# Shaping a minibinder for ribosomal protein bS6

An arginine stands out on the target's sheet: in the starting model, it forms a salt bridge with the binder and hydrogen-bonds to three binder backbone positions. It belongs to bS6, a protein of the bacterial small ribosomal subunit.

Target: MNISEIREAISSQKTNQKRKYEIGFIVEPDETIVPKVVEKVEDIIKEHGGSVISESEMGRRKLAYPIKKNRKKYLEGIYKFVVFEGSHSTVENLDRLVKINDNIIRHVILKVSEQKNKRK

Starting binder, 85 residues: GAYEEQLENAPVMLEDEDGSHAGRVRVLERSATSIRIRIEADDRSIRAEVPREKVTVSPRIFHLDGDELIAYNRDAEYPLTIIPQ

The predicted pose of the binder on its target:
């Protein structure tokens, strides 16, 4: 790790700056586990200095391509979105912890601009 | 449509064979009947065109399967025409 990386890590630790983000994630297509998975995502956000703003869903949908994860093949998934406010540390920990969740097929964290518009 | 102003700089999820990608929409131009956009995700840029009348919600997911591009939000979906580079 070079000096620039060390400085950036230290700077991120010193800032308490909050920004709005949105995590989109795809849950395995088992309606009975979806609430627990969403709760886990939200708990991670809260445990790492963030706060949940809103939730939305887009339902069960076909995936663009079949996805293999944990020796299972998924043709569909349940799409969930959570808008939250947090720091860089919030995002870094959320990304790491969601990546290893066995019930989350895919995810991406989006930086939401300071725009006033709510997305539908 | 009613949500055209929300397209510029909209954060979106681009789904393709390789995974889920953080993307952002740029409006390139508007005509009387259509809107031309660019979806920027990772190191990719996808140009596409959609009739203005079809922009009835702000898109949240773009599903890319070969040459097929479809926008989704809630219970609405609409195809877009990819413009070759």
């Amino acid at each position: 790790m070079n000096i620039s990386e060390i400085r950036e890590a230290i700077s991120s630790q010193k800032t308490n700056q909050k920004r709005k983000y949105e995590i989109g994630f795809i849950v395995e297509p088992d309606e009975t586990i979806v609430p627990k998975v969403v709760e886990k995502v939200e708990d991670i956000i809260k445990e790492h200095g963030g706060s949940v703003i809103s939730e939305s869903e887009m339902g069960r949908r076909k995936l663009a391509y079949p996805i293999k994860k944990n020796r299972k093949k998924y043709l569909e998934g349940i799409y969930k979105f959570v808008v939250f406010e947090g720091s860089h540390s919030t995002v870094e920990n959320l990304d790491r912890l969601v990546k290893i969740n066995d019930n989350i097929i895919r995810h991406v964290i989006l930086k939401v601009s300071e725009q006033k518009n709510k997305r539908k | 449509g009613a949500y055209e102003e929300q397209l510029e700089n909209a954060p979106v999820m681009l789904e393709d064979e390789d995974g889920s990608h953080a993307g952002r929409v740029r409006v390139l131009e508007r005509s009387a009947t259509s809107i031309r956009i660019r979806i920027e995700a990772d190191d990719r840029s996808i140009r596409a065109e959609v009739p203005r009348e079809k922009v009835t919600v702000s898109p949240r997911i773009f599903h890319l399967d070969g040459d097929e591009l479809i926008a989704y939000n809630r219970d609405a979906e609409y195809p877009l025409t990819i413009i070759p580079q």

That arginine is target R106, and it lies beside a largely hydrophobic surface that includes M58, Y79, F81, V108 and L110. Every structure and outcome here comes from prediction rather than measurement, so real binding may differ. Each step applies swaps to the running best, initially the starting binder. Residues belong to the binder unless marked as the target's.

## The R106 loop and the central strands

Problem: Step 1 is Y3F+D18V. Both sit in loops, where Y3 has no lasting target contact and D18 grazes target R106. Is binding lost?

Solution: Yes, predicted binding declines sharply, and the model finds no reliable pose. Such sparse contacts do not explain the drop, though valine may suit the loop's shape poorly.

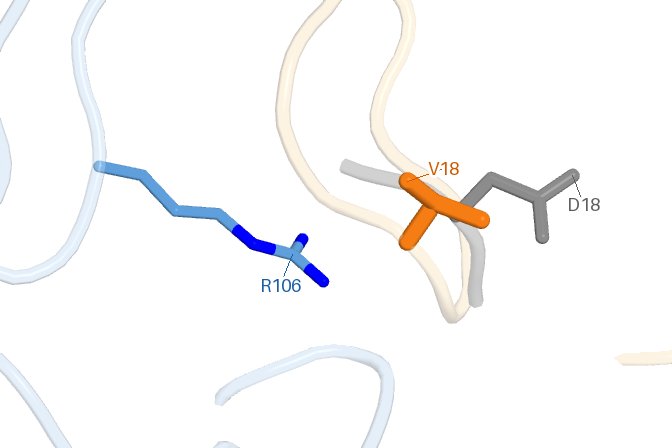
D18V, overlaid on the earlier pose near target R106, with the old side chain gray, the new one orange and the target's residues blue. Only one of the repeated predictions is pictured each time, with dashes for its possible hydrogen bonds; some don't hold up in repeat predictions, and the text doesn't count them.

Problem: Step 2 is E15I+L64F. In strand 1, E15 rests on target Y79 and pairs with target R106. In strand 5, L64 brushes target A64 and Y65. Weaker or stronger?

Solution: Much weaker, by prediction, with no dependable placement. Isoleucine cannot keep the salt bridge, but the bulkier F64 may also contribute.

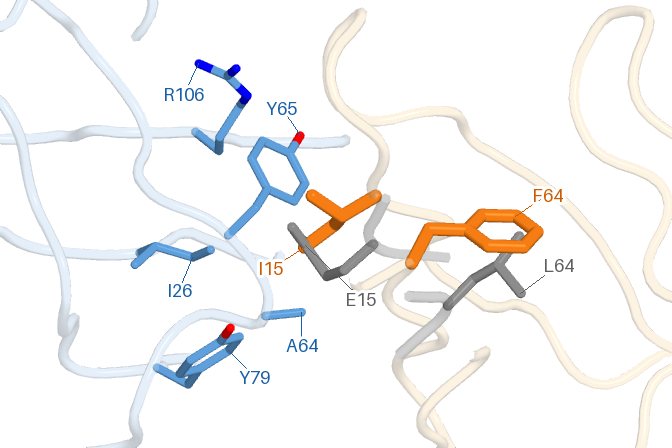
E15I+L64F with target A64, Y65, Y79 and R106.

Problem: Step 3 is I61V+H63Q+D65N+Y72F. Along strand 5, I61 lies against target M58, Y79 and F81, H63 hydrogen-bonds to the backbone of target A64, and D65 to target Y65. Y72, in strand 6, covers target M58 and R61. How does the variant stack up against the running best?

Solution: Ahead of it in the prediction, so it takes over. V61 keeps the same partners, and F72 adds target Y79. Q63 hydrogen-bonds to target Y79 and the backbone of target K62, and N65 to the backbone of target A64. E15 trades its salt bridge for a hydrogen bond to target Y79. A closer fit around that tyrosine may explain the gain, though no single swap can claim it.

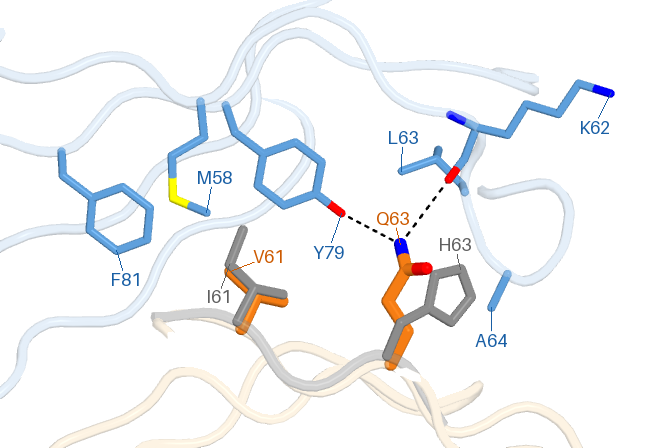
I61V+H63Q with target M58, K62, A64, Y79 and F81.

Problem: Step 4 is D16E+R60G. The backbone of D16, in strand 1, bonds to target Y65 and R106. R60, in strand 5, pairs with target E22, hydrogen-bonds to target S56 and lies on target M58 and F81, close to the like charge of target R119. Is this likely to hurt the interaction?

Solution: Yes, it is expected to hurt badly. E16 keeps its backbone bonds, whereas G60 scarcely reaches target M58. Losing both a salt bridge and packing is the likelier cause.

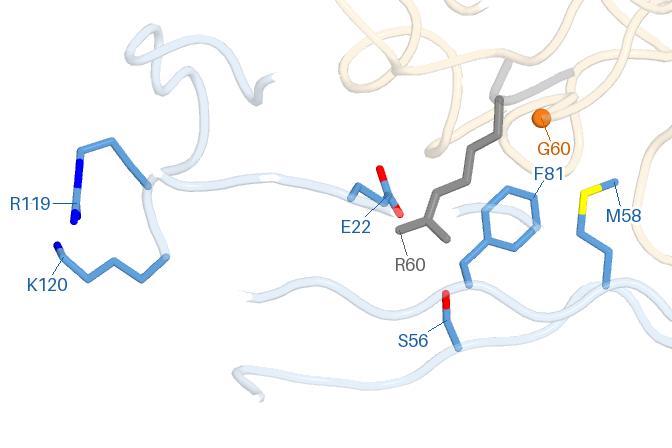
R60G with target E22, S56, M58, F81 and R119.

Problem: Step 5 is E15I+Q63F. Both old residues hydrogen-bond to target Y79, and Q63 also to the backbone of target K62. Is binding enhanced?

Solution: No, it is greatly diminished in the model. F63 lies against target L63, A64, Y65 and Y79, while I15 makes only glancing contacts. The added packing apparently cannot replace the lost hydrogen bonds.

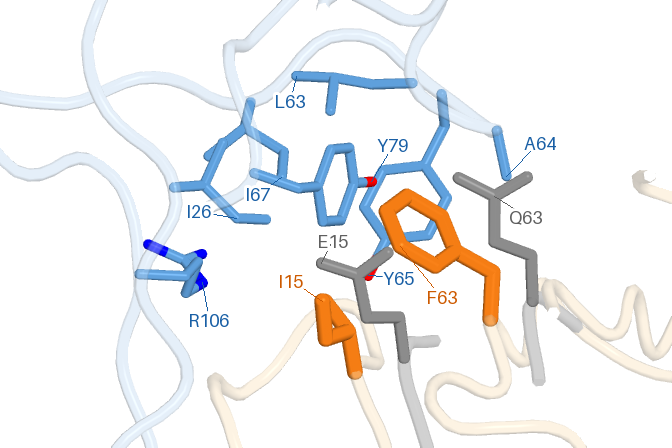
Q63F+E15I with target L63, A64, Y65, Y79 and R106.

Problem: Step 6 is E17M+S20A+G23D+D75E. Loop residue E17 makes backbone bonds to target Y65 and R106. In strand 2, S20 rests on target R106 and G23 skims target L110. Loop residue D75 grazes target K120. Is binding lost?

Solution: Yes, predicted binding falls steeply, leaving no convincing pose. Aspartate near a leucine could be unfavorable, but four swaps blur the cause.

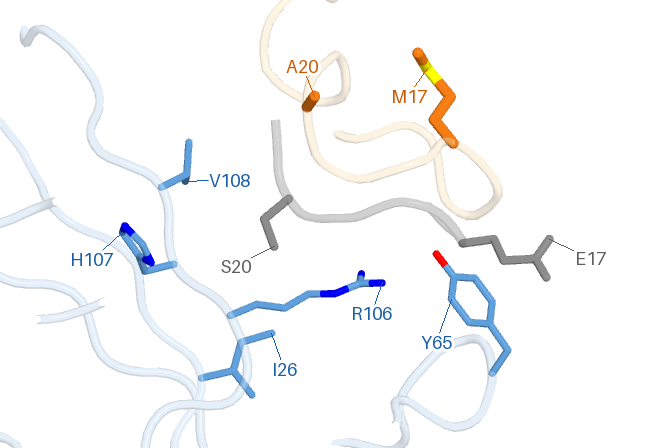
S20A+E17M, overlaid on the earlier pose, with target Y65, R106 and V108.

## The M58 patch and the L110 edge

Problem: Step 7 is R60K+R74K. R60 pairs with target E22 and covers target M58 and F81. Loop residue R74 pairs with target E57 and also meets target M58. Weaker or stronger?

Solution: Stronger, the model predicts, and this becomes the running best. K60 keeps the salt bridge and packing, drops the bond to target S56, and no longer sits close to target R119. K74 loses its salt bridge, while M13 regains contact with target F81. Reduced charge repulsion is a plausible reason, though neither swap is tested alone.

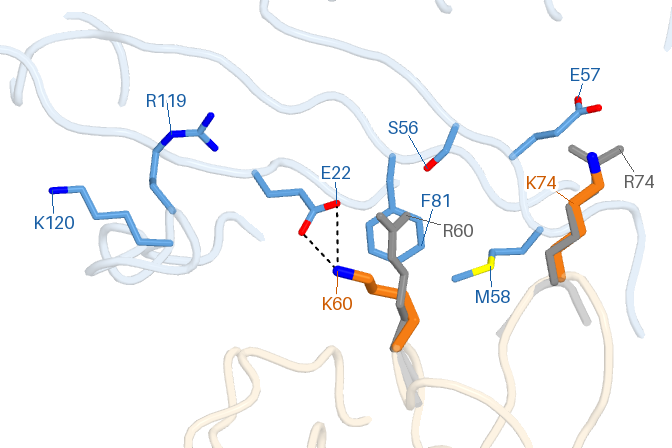
R60K+R74K with target E22, E57, M58, F81 and R119.

Problem: Step 8 is D18K+V61A. D18 grazes target R106, and V61 sits on target Y79 and F81. How does the variant compare with the running best?

Solution: Roughly level in the prediction, so neither swap is kept. K18 stays marginal, and A61 only brushes target M58. Neighboring residues may supply enough packing to tolerate the smaller side chain.

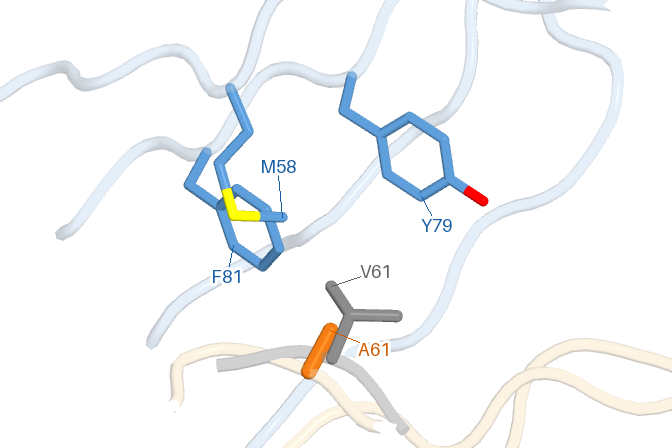
V61A with target M58, Y79 and F81.

Problem: Step 9 is P11L+E68R. P11, in strand 1, rests on target L110, while E68, in strand 6, has no steady partner on the target. Might this hurt the interaction?

Solution: No, it should help, according to the model, and both swaps carry forward. L11 reaches target V112 as well as L110, while R68 stays clear of the interface. Wider hydrophobic contact is the visible explanation, although an indirect effect of R68 remains possible.

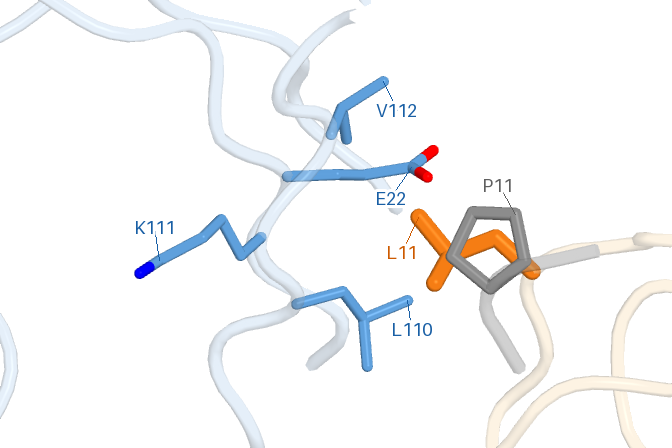
P11L with target L110, K111 and V112.

## The faces around Y79 and V108

Problem: Step 10 is E15D+L64F. E15 lies against target Y79, and L64 skims target A64 and Y65. Is binding enhanced?

Solution: No, predicted binding is severely diminished, and the pose is uncertain. Aspartate keeps the charge but may be too short. Since F64 also appears in step 2, it is equally suspect.

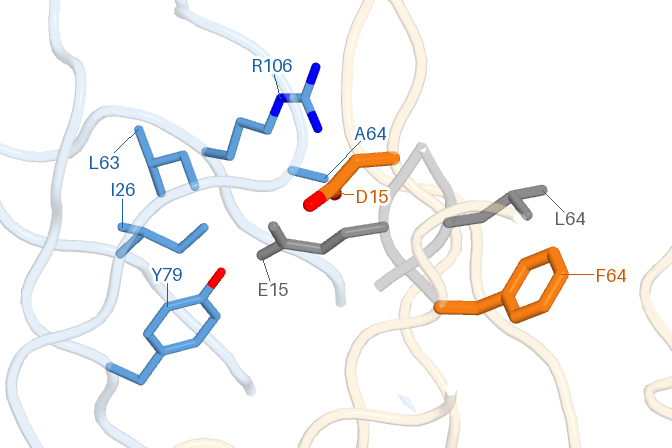
E15D+L64F, overlaid on the earlier pose, with target A64, Y79 and R106.

Problem: Step 11 is E15W+H21M+F72I+N73M. E15 and F72 both meet target Y79, with F72 also covering target M58 and R61. H21, in strand 2, grazes target V108, and N73, in strand 6, grazes target M58. Is binding lost?

Solution: Yes, it drops heavily in the prediction, with no trustworthy pose. Tryptophan may crowd the site, and isoleucine may not replace the ring at 72.

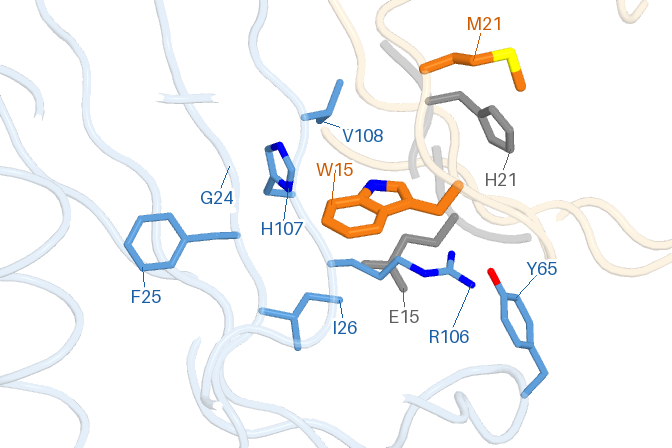
E15W+H21M with target I26, Y65, R106 and V108.

Problem: Step 12 is D18E+S20N+N73L+E77P. D18 and N73 brush target R106 and M58, respectively. S20 rests on target V108, and E77, in strand 7, pairs with target R61. Weaker or stronger?

Solution: Far weaker, as modelled, and no clear pose emerges. Proline removes the charge and could disrupt the strand, though the other swaps may contribute.

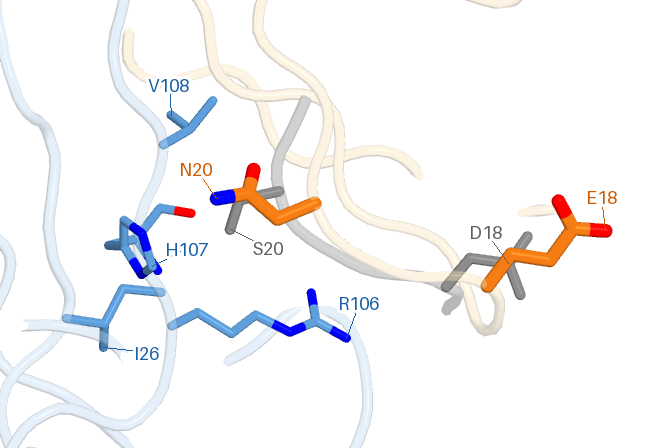
S20N+D18E, overlaid on the earlier pose, with target R106 and V108.

Problem: Step 13 is D16Y+N73K. The backbone of D16 bonds to target R106, and N73 just reaches target M58. Where does this variant stand against the running best?

Solution: Far behind it in predicted binding. K73 remains peripheral, but both Y16 and G19 lose their backbone bonds to target R106. The bulky ring may displace the loop.

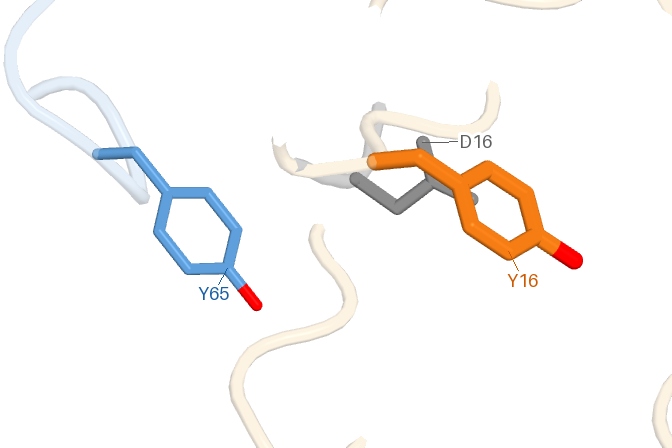
D16Y beside target Y65.

## The rim of the site

Problem: Step 14 is L11P+D43G+V61I+F72D. L11 covers target L110 and V112, and loop residue D43 has no regular target contact. V61 meets target Y79 and F81, and F72 meets target M58, R61 and Y79. Would this harm the interaction?

Solution: Yes, the expected harm is large. D72 gains a salt bridge with target R61 but leaves target Y79. P11 loses target V112, and all three backbone bonds to target R106 disappear. Because P11 and I61 occur in the starting interface, the new charge on a hydrophobic patch is a reasonable suspect.

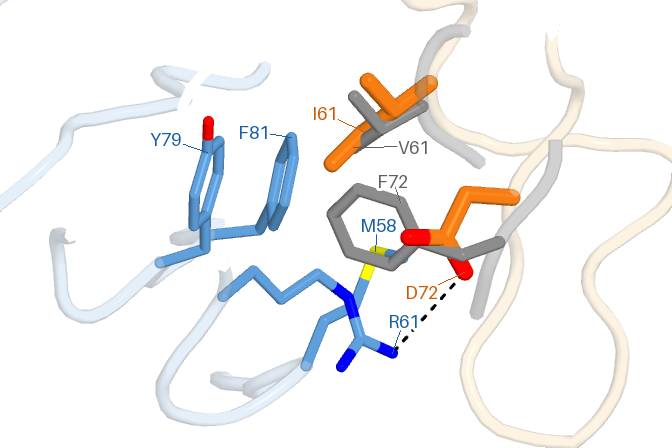
V61I+F72D with target M58, R61, Y79 and F81.

Problem: Step 15 is L11K+N73L. L11 lies on target L110 and V112, and N73 skims target M58. Is binding enhanced?

Solution: No, computed binding is much diminished. K11 only grazes target L110 and K111, and L73 adds no real contact. Lysine probably fits this hydrophobic edge poorly.

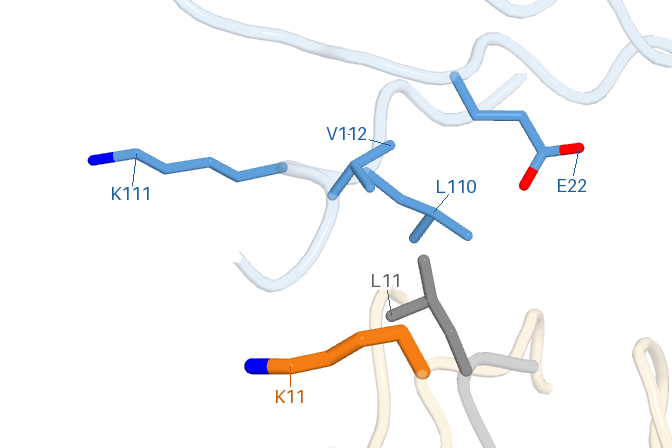
L11K with target L110, K111 and V112.

Problem: Step 16 is S20W+E77R. S20 touches target V108, and E77 pairs with target R61. Is binding lost?

Solution: Yes, the predicted decline is steep, with no settled pose. Tryptophan may not fit where serine does, and R77 would face another positive charge.

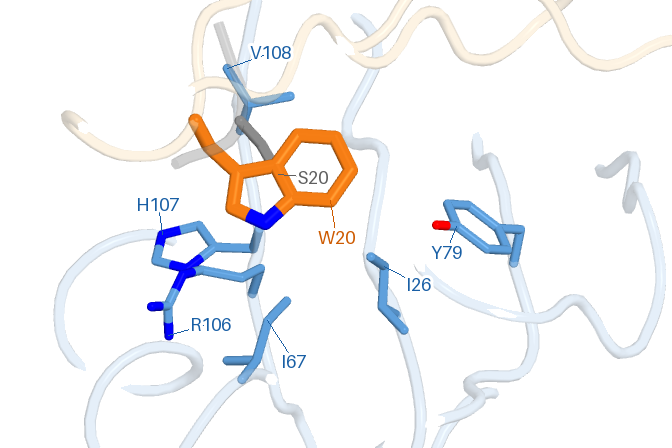
S20W with target I26, Y79, R106 and V108.

Problem: Step 17 is G19Q+L64M. G19, in strand 2, makes a backbone bond to target R106, while L64 brushes target A64 and Y65. Weaker or stronger?

Solution: Much weaker by prediction, without a reliable pose. Glycine may permit a backbone shape that glutamine disfavors, or L64 may support the binder's own fold.

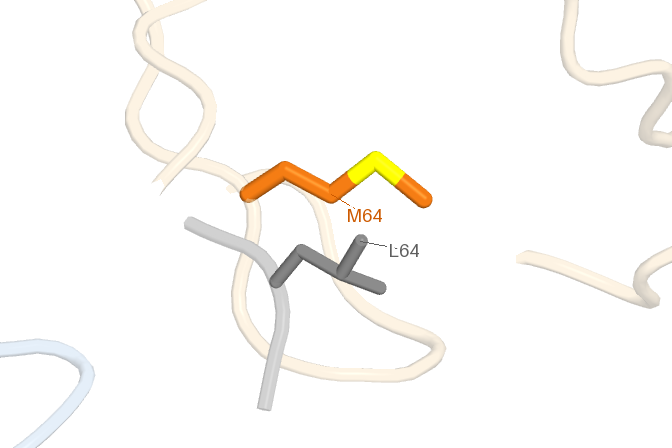
L64M, overlaid on the earlier pose, with no target residue close enough to draw.

## The whole interface

The overall best comes from step 9 and carries P11L+R60K+I61V+H63Q+D65N+E68R+Y72F+R74K. It is predicted to bind far better than the start, with a confidently modelled interface.

Final binder: GAYEEQLENALVMLEDEDGSHAGRVRVLERSATSIRIRIEADDRSIRAEVPREKVTVSPKVFQLNGDRLIAFNKDAEYPLTIIPQ

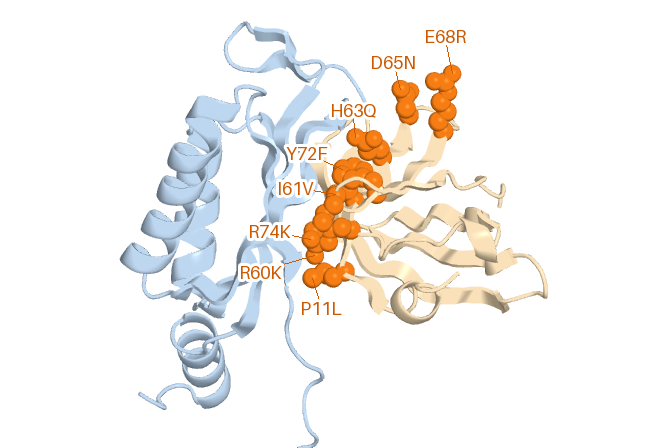
The final complex, with the target pale blue, the binder pale orange and the changed side chains as orange spheres.

What does this target want? The predictions favor hydrophobic cover across its sheet: L11 on target L110 and V112, M13 on target Y79, F81 and V108, and an aromatic F72 over target M58, R61 and Y79. A small hydrophobic residue seems sufficient at 61.

Around that core, they favor E15 against target Y79, the amides Q63 and N65 bonding along target K62 to Y65, and salt bridges from K60 to target E22 and E77 to target R61. The backbone of D16, E17 and G19 holds target R106, with a small S20 alongside.

Although these lessons all come from combined swaps, the predictions argue against bulk at 16, 19 or 20, charge at 11 or 72, replacing E15 or L64, and giving up the hydrogen bonds at 63 or the salt bridges at 60 and 77.